# Mutating an antibody Fv against 5-hydroxyisourate hydrolase

The target, 5-hydroxyisourate hydrolase: MSLSTHVLDTARGRPAPGLQVTCERRDGDGWQHLTTRETNDDGRIGDLLGREELTAGVHRLTFATGAWAAAHGRETFWPEVTVTFEIAAPDEHHHVPLLLSPFGYSTYRGS

The starting Fv, numbered sequentially along each chain: VH: EVQLVESGAEVKKPGSSVKVSCKASGYTSNEYMMHWVRQAPGQGLEWMGGIIFVLGLPYYAQKFQGRVTITADESTSTAYMELSSLRSEDTAVYYCARASIDYMTMMGVWGQGTTVTVSS VL: QSALTQPASVSGSLGQSVTISCTGTSSEVGPDGLDSWYQQHPGKAPNLMIYENKRPSGVSNRFSGSKSGNTASLTISGLQAEDEADYYCSSRTYNQEWVFGGGTKLTVL

This is the structural model for those sequences.
Amino acid sequence: MSLSTHVLDTARGRPAPGLQVTCERRDGDGWQHLTTRETNDDGRIGDLLGREELTAGVHRLTFATGAWAAAHGRETFWPEVTVTFEIAAPDEHHHVPLLLSPFGYSTYRGS
Amino acid sequence: EVQLVESGAEVKKPGSSVKVSCKASGYTSNEYMMHWVRQAPGQGLEWMGGIIFVLGLPYYAQKFQGRVTITADESTSTAYMELSSLRSEDTAVYYCARASIDYMTMMGVWGQGTTVTVSS
Amino acid sequence: QSALTQPASVSGSLGQSVTISCTGTSSEVGPDGLDSWYQQHPGKAPNLMIYENKRPSGVSNRFSGSKSGNTASLTISGLQAEDEADYYCSSRTYNQEWVFGGGTKLTVL
């Protein structure tokens, strides 16, 4: 059981490699940093949180879209994108991808 | 082992509409883009639009904007393309083609094609 | 008027190599968008042969792709009779659409 993500450059129809993703969990009025990882050549992080790290609660992913766009000569409206979601069943796999374009994005709970 | 099966051939009158279906089998993920590509007799391939299946999010070629509607039904793994206000130049074979969400440009699986004939 | 230009036809003898070119107009396509090649036999659906100079699983290593600037090339080595078909290049456009070249008919002599 794990938390994973996938970043896609929808303007090009291809993966977004080398994009930093930070995972945090809500802790009272603030946020606890859990990990910061980079997407691989396929735009994926398969075990952003592994089985032992996956707990119930509100989490957020912050995608360093501005830095990624600058490194790849891309235009972006998004210096970063933060997606907040709830893990209610930590024994299930959770997949939270980002479909990224210069002036829009989409996310969903995937498989 | 993914297969795409399209609906049968259609004969239509000018001014009517046609709705072509494309059913995916042999795969359970909805994380893909379904493209629609047509080919008039003796002509090349023409992209019409597509849909990101998991989001139900359609994209349309500017040429077809306002005439084409692309939808998806996750419960049946079926995508639909409806083309309205048909004219004789819409006579073509209509293909669906599937691309993994990883590489939406990579149309790796194609339906058999649906022949639509528009005649008076 | 296509954003992608291909020769209408090419030919080659059995066992030889041929190269099919595809050039995009810079106003509609860039080198980052021009990325795939499709083969189509008469009466059949297109088949993906190359994407981003890579071969999908099951495509013969006789097919290779390359790209320089706004021009992509498909090279078919060791020509066989079954290679006789129409070939289409494809590109993502700056407006986030897909476009195909007009197609090239390959004749194997």
């Amino acid at each position: 059981m794990s938390l994973s993500t996938h970043v896609l450059d929808t303007a090009r129809g291809r993966p977004a490699p080398g994009l930093q993703v930070t995972c945090e969990r809500r802790d009272g009025d603030g946020w606890q940093h859990l990990t910061t990882r980079e997407t691989n050549d396929d735009g994926r992080i398969g075990d952003l949180l592994g089985r032992e790290e996956l707990t119930a609660g509100v989490h957020r992913l912050t995608f360093a879209t501005g830095a990624w766009a600058a490194a790849h000569g891309r235009e972006t409206f998004w210096p970063e994108v933060t997606v907040t979601f709830e893990i209610a069943a930590p024994d299930e796999h959770h997949h939270v991808p980002l479909l990224l374009s210069p002036f829009g994005y989409s996310t969903y709970r995937g498989s | 082992e993914v297969q795409l099966v399209e609906s049968g051939a259609e004969v239509k009158k000018p001014g009517s509409s046609v709705k072509v279906s494309c059913k995916a089998s042999g795969y359970t993920s909805n994380e893909y883009m379904m493209h629609w590509v047509r080919q008039a007799p003796g002509q090349g391939l023409e992209w019409m639009g597509g849909i990101i299946f998991v989001l139900g999010l359609p994209y349309y070629a500017q040429k077809f904007q306002g005439r084409v509607t692309i939808t998806a039904d996750e419960s049946t793994s079926t995508a639909y393309m409806e083309l309205s206000s048909l004219r004789s130049e819409d006579t073509a074979v209509y293909y669906c083609a599937r691309a993994s969400i990883d590489y939406m440009t990579m149309m790796g699986v194609w339906g058999q094609g649906t022949t639509v004939t528009v005649s008076s | 008027q296509s954003a992608l230009t291909q020769p209408a036809s090419v030919s080659g003898s059995l066992g030889q190599s041929v190269t099919i070119s595809c050039t995009g107009t810079s106003s509609e396509v860039g080198p980052d968008g021009l990325d795939s090649w499709y083969q189509q036999h008469p009466g059949k659906a297109p088949n993906l042969m190359i994407y981003e100079n890579k071969r999908p699983s099951g495509v013969s290593n006789r097919f290779s792709g390359s790209k320089s600037g706004n021009t992509a090339s498909l090279t078919i080595s060791g020509l066989q009779a079954e290679d006789e078909a129409d070939y289409y290049c494809s590109s993502r456009t700056y407006n986030q659409e897909w476009v195909f070249g007009g197609g090239t008919k390959l004749t194997v002599l």

All structures and changes in binding described here were computed by a model, and none was measured.

Trial 1. Light Arg92 in CDR-L3 was mutated to Leu, and predicted affinity rose. The arginine had hydrogen-bonded to the backbone of target Thr10 and Ala11 while resting against target Arg12. Leucine gave up both hydrogen bonds but kept the packing. Removing a positive charge from beside a target arginine probably mattered more than the lost bonds. This design became the baseline.

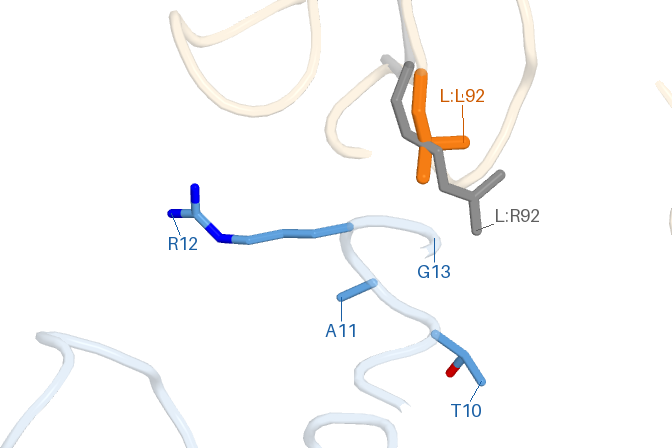
Light Arg92 to Leu beside target Thr10, Ala11, Arg12 and Gly13, with the old side chain in gray, the new one in orange and target residues in blue. Here and below, any dashes link polar atoms that lie close in one sampled model; only those that persist from model to model count as bonds in the text.

Trial 2. Mutating light Tyr94 to Lys, also in CDR-L3, left predicted binding about the same. Neither side chain made a lasting contact with the target, which may explain why an aromatic ring could be exchanged for a flexible, charged group with so little effect. The baseline kept tyrosine.

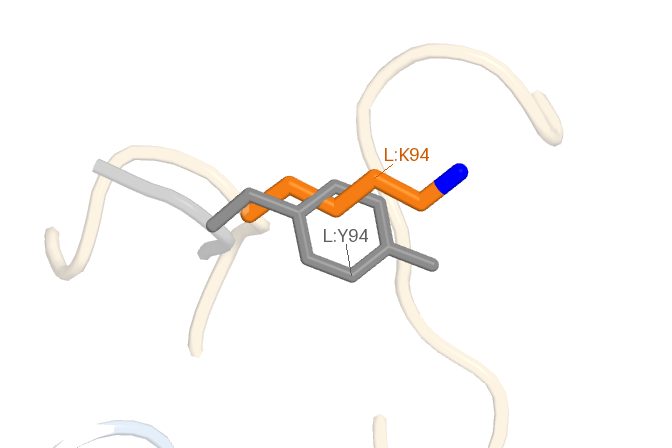
Light Tyr94 to Lys, with no target residue near enough to be drawn.

Trial 3. Heavy Leu55 to Val, heavy Pro58 to Thr and light Gln96 to Arg were together predicted to improve binding. In CDR-H2, heavy Leu55 had touched only target Tyr108, whereas the shorter, beta-branched valine lay against target Leu99, Ser106 and Tyr108. Heavy position 58 made no steady contact before or after. Light Arg96 traded the glutamine's hydrogen bond to the backbone of target Thr10 for packing against target Ala11. A better fit of the valine is a plausible reason for the gain, although the trial did not isolate it. All three mutations were carried forward.

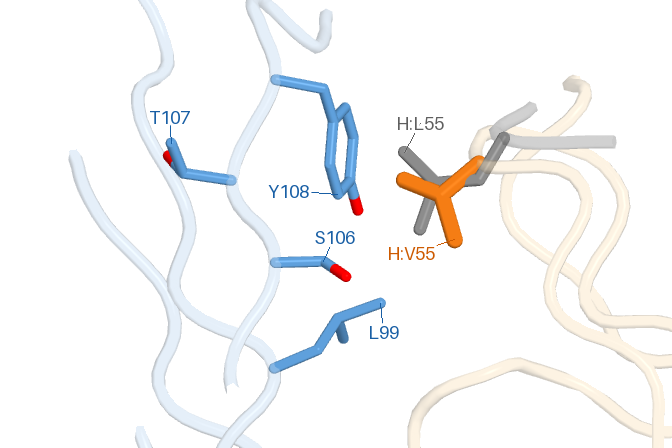
Heavy Leu55 to Val, with target Leu99, Ser106, Thr107 and Tyr108.

Trial 4. Heavy Thr105 to Gly, in CDR-H3, made little difference to predicted affinity. Threonine had only grazed target Arg12, Gly13 and Arg14, and glycine grazed Gly13 alone, so there was little contact to lose. The salt bridge from light Asp35 to target Arg14 also disappeared without evident cost. The baseline was unchanged.

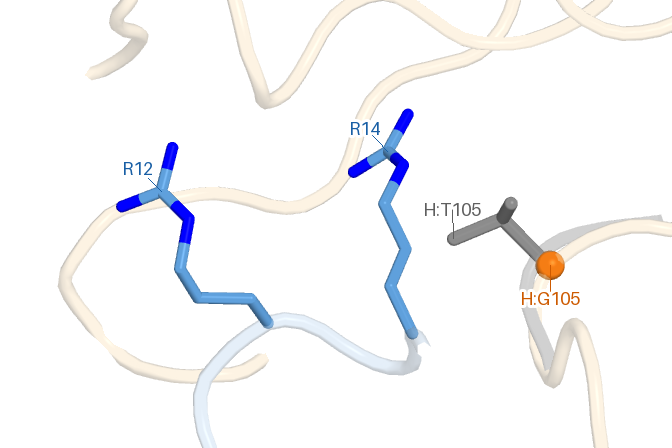
Heavy Thr105 to Gly, with target Arg12 and Arg14.

Trial 5. Light Leu34 to Ile, in CDR-L1, gave a predicted gain in binding. Neither residue touched the target consistently, so the contacts do not explain the result. Moving the side-chain branch closer to the backbone might have adjusted the loop that carries light Asp32 and Asp35, but that is conjecture. Isoleucine joined the baseline.

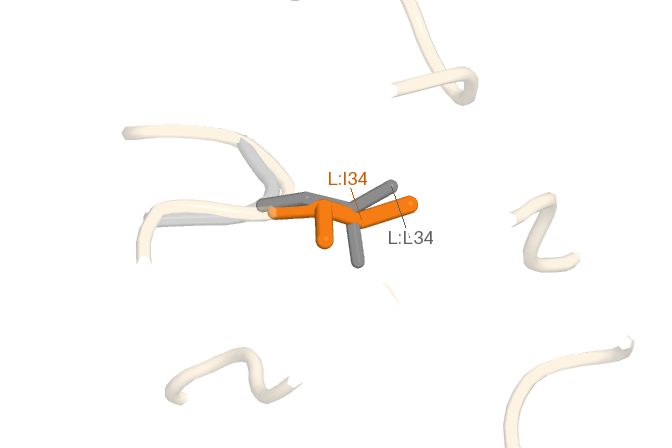
Light Leu34 to Ile, with no target residue close enough to appear.

Trial 6. With heavy Val55 to Leu, heavy Ser100 to Lys and light Gly30 to Asp, predicted affinity fell sharply. The restored leucine touched target Ser106 and Tyr108 but lost the valine's contact with target Leu99. Heavy Lys100, like the serine, found no steady partner on the target, while light Asp30 formed a new salt bridge with target Arg12. Elsewhere, heavy Glu31 and Ile101 gained contacts near the target's C terminus, but heavy Met104 stopped packing against target Gly13, as did light Asp32 against target Arg14. The lost packing or the long, charged lysine in CDR-H3 may have outweighed the additions. None of the mutations was kept.

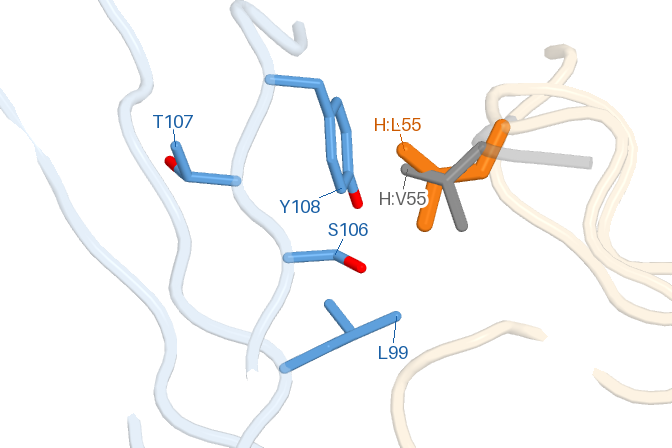
Heavy Val55 to Leu, with target Leu99, Ser106, Thr107 and Tyr108.

Trial 7. Heavy Glu31 to Leu, heavy Tyr103 to Asn and light Leu92 to Asp made the Fv far less likely to bind, by the model. The variant could not be placed reliably on the target, so only the old contacts can be interpreted. Heavy Glu31 had hydrogen-bonded to and packed against target Tyr108, heavy Tyr103 had lain against target Arg14 and Pro15, and light Leu92 against target Arg12. Leucine has no side-chain hydrogen-bonding group, and asparagine and aspartate offer little nonpolar surface, so three parts of the interface may have suffered at once. The baseline was retained.

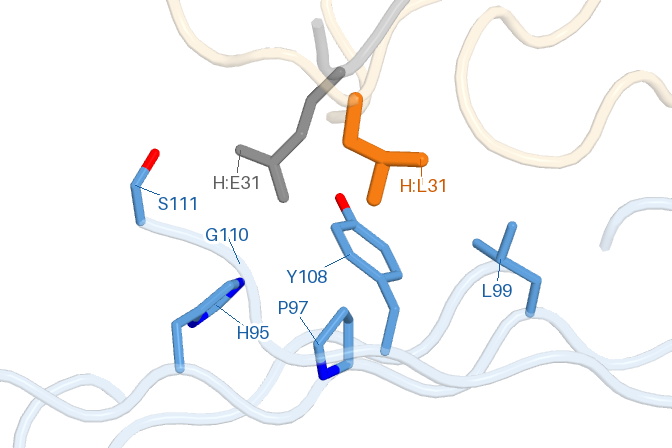
Heavy Glu31 to Leu, with target His95, Pro97, Leu99, Tyr108, Gly110 and Ser111.

Trial 8. Light Glu52 to Tyr, in CDR-L2, was predicted to impair binding. Glutamate had formed a salt bridge with target Arg14, whereas tyrosine only brushed target Arg12 and Arg14. The neutral ring thus removed a charge pair and supplied almost no packing in return, suggesting that the negative charge was what counted here. Glutamate stayed in the baseline.

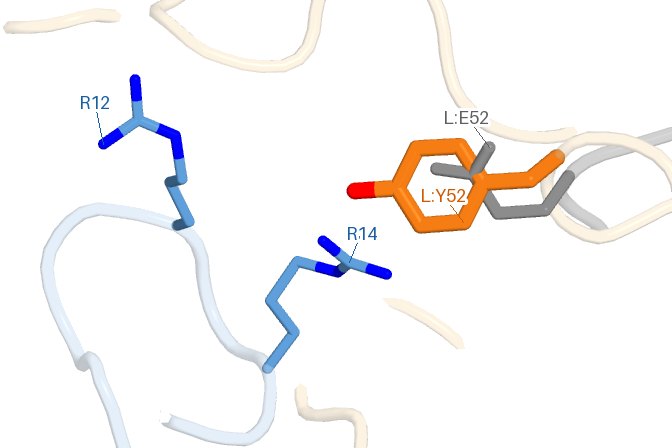
Light Glu52 to Tyr, with target Arg12 and Arg14.

Trial 9. Predicted affinity held roughly steady on mutating light Asn95 to Gly. This CDR-L3 position made no persistent target contact with either residue. Like its neighbor, light position 94, it appeared to tolerate a substantial change in chemistry. The mutation was not carried forward.

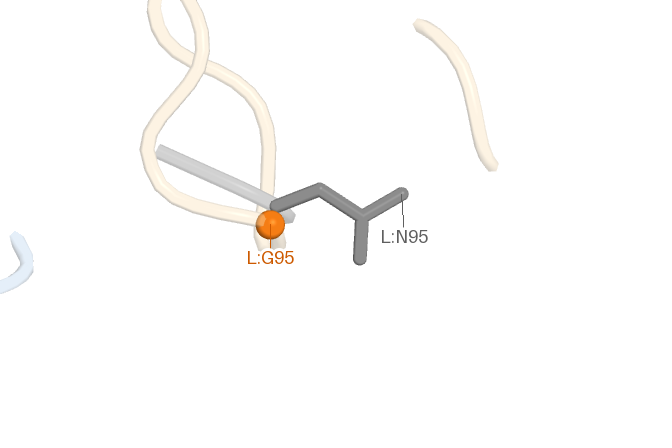
Light Asn95 to Gly, with no target residue within drawing range.

Trial 10. Heavy Ile52 to Phe, heavy Leu57 to Gly and heavy Asp102 to Trp produced a predicted loss of affinity. Phenylalanine packed against target Leu8 and Leu99, where isoleucine had only skimmed Leu99, and glycine gave up a marginal contact with target Ser106. Heavy Asp102 had made a hydrogen bond to target His6 and a salt bridge with target Arg44. Tryptophan replaced both with packing across target His6, Val7, Leu8, Pro97 and Leu99. Several other binder residues gained contacts, although heavy Ile101 lost target Leu8. The extra packing may have failed to repay the lost polar pairs, or glycine may have loosened CDR-H2. The baseline stood.

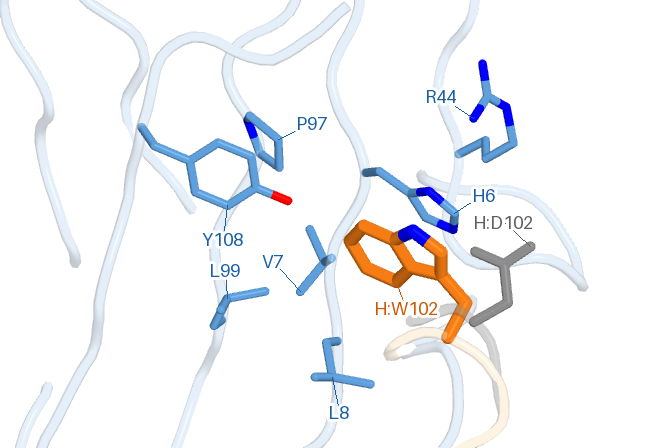
Heavy Asp102 to Trp, with target His6, Val7, Leu8, Arg44, Pro97, Leu99 and Tyr108.

Trial 11. Heavy Met104 to Leu, heavy Thr105 to Tyr and light Asp35 to Glu raised predicted affinity. Heavy Leu104 preserved the packing and the backbone-to-backbone hydrogen bond with target Gly13, and added a hydrophobic contact with target Leu8. Heavy Tyr105 lay against target Arg14, which threonine had scarcely reached; aromatic rings often pack well with arginine. Light Glu35 maintained the salt bridge to that same residue. Heavy Glu31 also gained a hydrogen bond to the backbone of target Ser111, heavy Tyr103 gained one to target Asp42, and heavy Ile101 met target His6. The benefit probably came from adding contacts while preserving the existing polar ones, though no single mutation can be credited. All three entered the baseline.

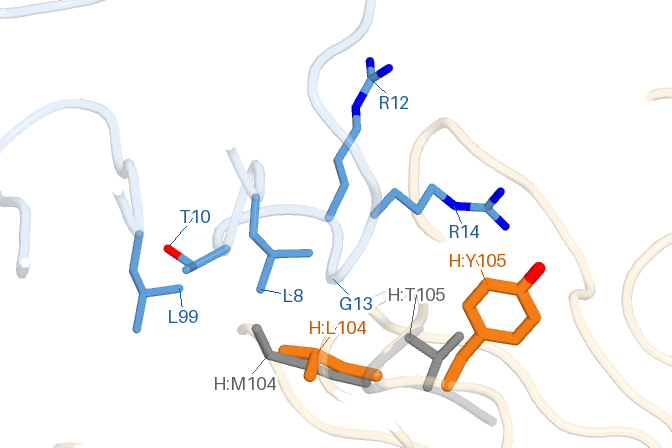
Heavy Met104 to Leu and heavy Thr105 to Tyr, with target Leu8, Thr10, Arg12, Gly13, Arg14 and Leu99.

Trial 12. Heavy Tyr105 to Glu, light Pro31 to Gln and light Asp32 to Gln brought a large predicted loss in binding. Heavy Glu105 no longer packed against target Arg14, and light Gln31 kept only a trace of the proline's contact with target Arg12. Light Asp32 had formed salt bridges with both arginines; glutamine still touched them but could not balance their charge. Light Glu35 and Glu52 gained packing against target Arg14, and the like charge of light Lys67 was no longer near it, but this evidently did not compensate. Losing the two salt bridges was a likely contributor, and the variant was set aside.

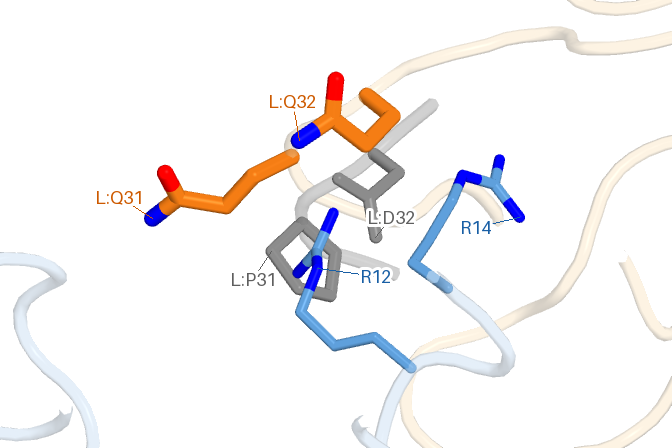
Light Asp32 to Gln and light Pro31 to Gln, with target Arg12 and Arg14.

Trial 13. Heavy Val55 to Leu, heavy Leu104 to Met and light Glu35 to Asn were predicted to impair binding severely. Heavy Leu55 again exchanged target Leu99 for Ser106. Methionine kept the backbone hydrogen bond to target Gly13 but lost the packing against target Leu8 and Gly13, and the neutral asparagine lost the salt bridge with target Arg14. The contacts gained in trial 11 with target His6, Asp42 and Ser111 also vanished, despite some new packing by CDR-H3. Since the salt bridge from light position 35 had lapsed harmlessly in trial 4, its loss may not be the whole explanation. The baseline did not change.

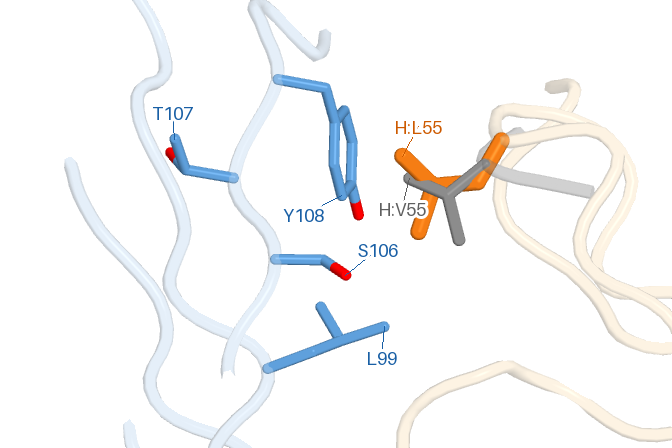
Heavy Val55 to Leu, shown beside target Leu99, Ser106, Thr107 and Tyr108.

Trial 14. On mutating heavy Val54 to Trp in CDR-H2, predicted affinity fell steeply. Both residues packed against target Tyr108, and tryptophan added a hydrogen bond to the backbone of target Arg109, so the contacts do not account for the fall. The bulky indole may have been difficult to accommodate in a space suited to valine. The baseline kept the smaller residue.

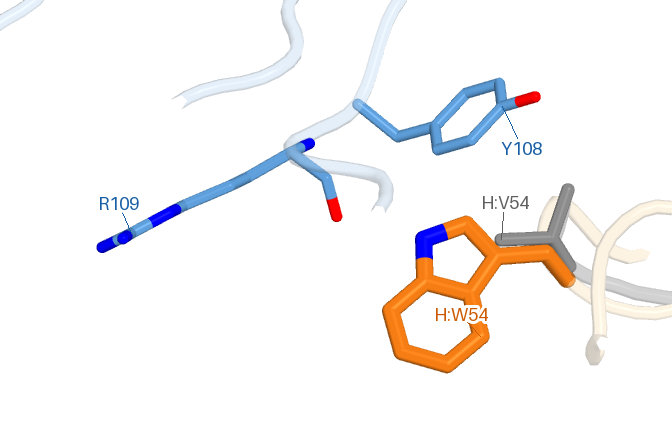
Heavy Val54 to Trp, with target Tyr108 and Arg109.

Trial 15. Heavy Phe53 to Val, heavy Tyr105 to Thr and heavy Met106 to Glu left the Fv about as likely to bind, by the model. Heavy positions 53 and 106 made no steady target contact in either form. Threonine lost the tyrosine's packing against target Arg14, and the hydrogen bonds to target Asp42 and Ser111 went too. However, heavy Tyr103 and light Glu52 now packed against that arginine, perhaps making up the difference. Heavy Tyr105 therefore appeared dispensable, at least in this combination. The mutations were not adopted.

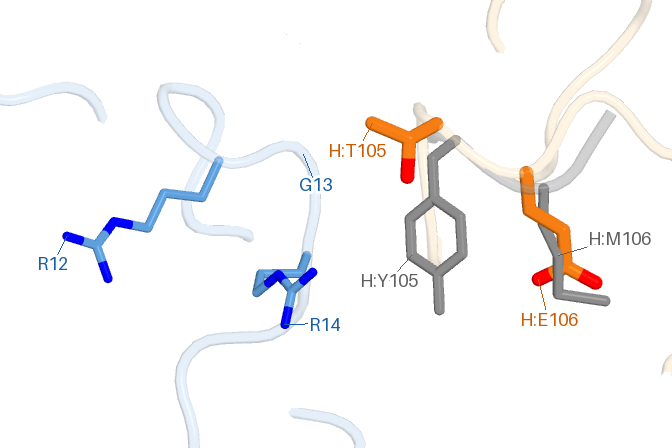
Heavy Tyr105 to Thr and heavy Met106 to Glu, with target Arg12, Gly13 and Arg14.

Trial 16. Heavy Asp102 to Ser, light Pro31 to Leu and light Leu92 to Phe lowered predicted affinity. Serine reduced the salt bridge with target Arg44 to a hydrogen bond. Both larger light-chain residues still packed against target Arg12, with Leu31 also reaching target Arg74 and Phe92 reaching target Ala11. Meanwhile, heavy Ile101 lost target His6 and Leu8. As in trial 10, new packing apparently did not offset losses around heavy positions 101 and 102, although neither trial changed the aspartate alone. The baseline was kept.

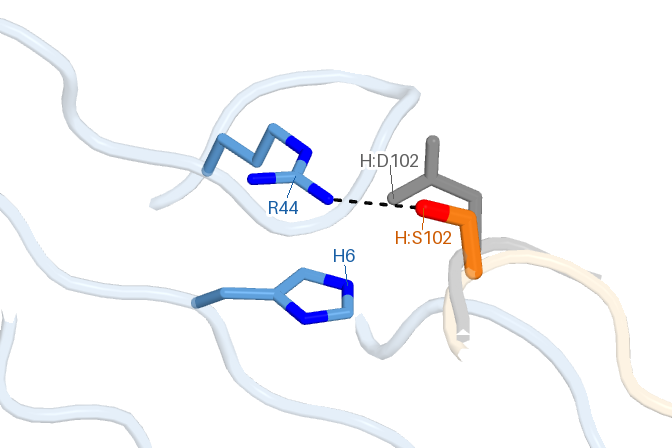
Heavy Asp102 to Ser, with target His6 and Arg44.

Trial 17. Light Leu92 to Val caused a large predicted loss of affinity. Leucine had packed against target Arg12, whereas valine, one carbon shorter, made only glancing contact with target Ala11 and Arg12. Hydrophobic character alone was apparently insufficient here without the length to reach the target. Leucine remained.

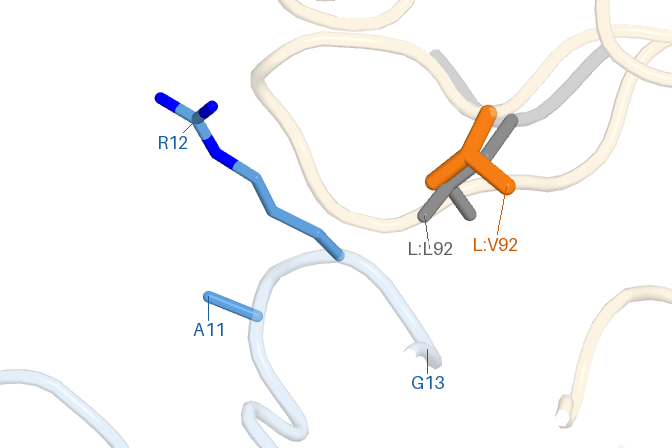
Light Leu92 to Val, with target Ala11, Arg12 and Gly13.

The best design was the baseline established in trial 11. Its predicted binding was far better than that of the starting Fv, and its interface was modelled with confidence. The heavy chain carried Leu55 to Val, Pro58 to Thr, Met104 to Leu and Thr105 to Tyr. The light chain carried Leu34 to Ile, Asp35 to Glu, Arg92 to Leu and Gln96 to Arg.

Its sequence: VH: EVQLVESGAEVKKPGSSVKVSCKASGYTSNEYMMHWVRQAPGQGLEWMGGIIFVVGLTYYAQKFQGRVTITADESTSTAYMELSSLRSEDTAVYYCARASIDYLYMMGVWGQGTTVTVSS VL: QSALTQPASVSGSLGQSVTISCTGTSSEVGPDGIESWYQQHPGKAPNLMIYENKRPSGVSNRFSGSKSGNTASLTISGLQAEDEADYYCSSLTYNREWVFGGGTKLTVL

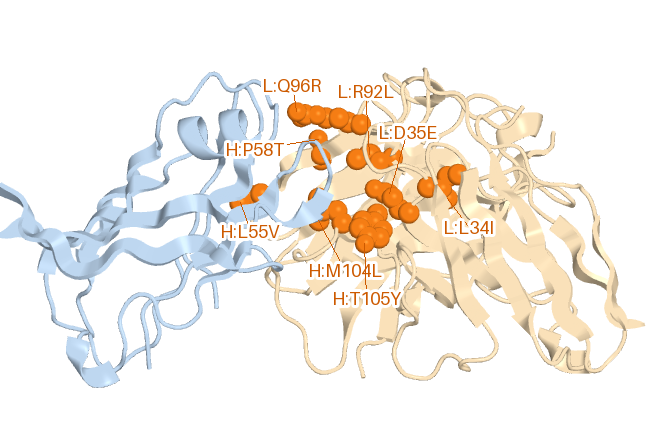
The whole final complex, with the target in pale blue, the binder in pale orange and the side chains that differ from the start as orange spheres.

Against this target, the predictions favor acidic side chains facing its arginines: light Asp32 at target Arg12 and Arg14, light Glu35 and Glu52 at target Arg14, and heavy Asp102 at target Arg44. Of these, only light Glu52 was tested alone. At light position 92 they favor leucine, which is uncharged and long enough to rest against target Arg12. They also favor isoleucine at light position 34, for reasons the contacts do not reveal.

Across target Leu8, Leu99 and Tyr108, the predictions favor aliphatic side chains of modest size, as in heavy Ile52, Val54, Val55, Ile101 and Leu104. Around them, heavy Glu31 hydrogen-bonds to target Tyr108 and Ser111, heavy Tyr103 meets target Pro15 and Asp42, and the backbone of heavy Leu104 pairs with target Gly13. The predictions argue against neutralizing the interface acids, placing arginine or valine at light position 92, or placing tryptophan at heavy position 54. Less certainly, they disfavor leucine at heavy position 55. They favor added packing chiefly when the existing charge pairs and hydrophobic contacts survive it.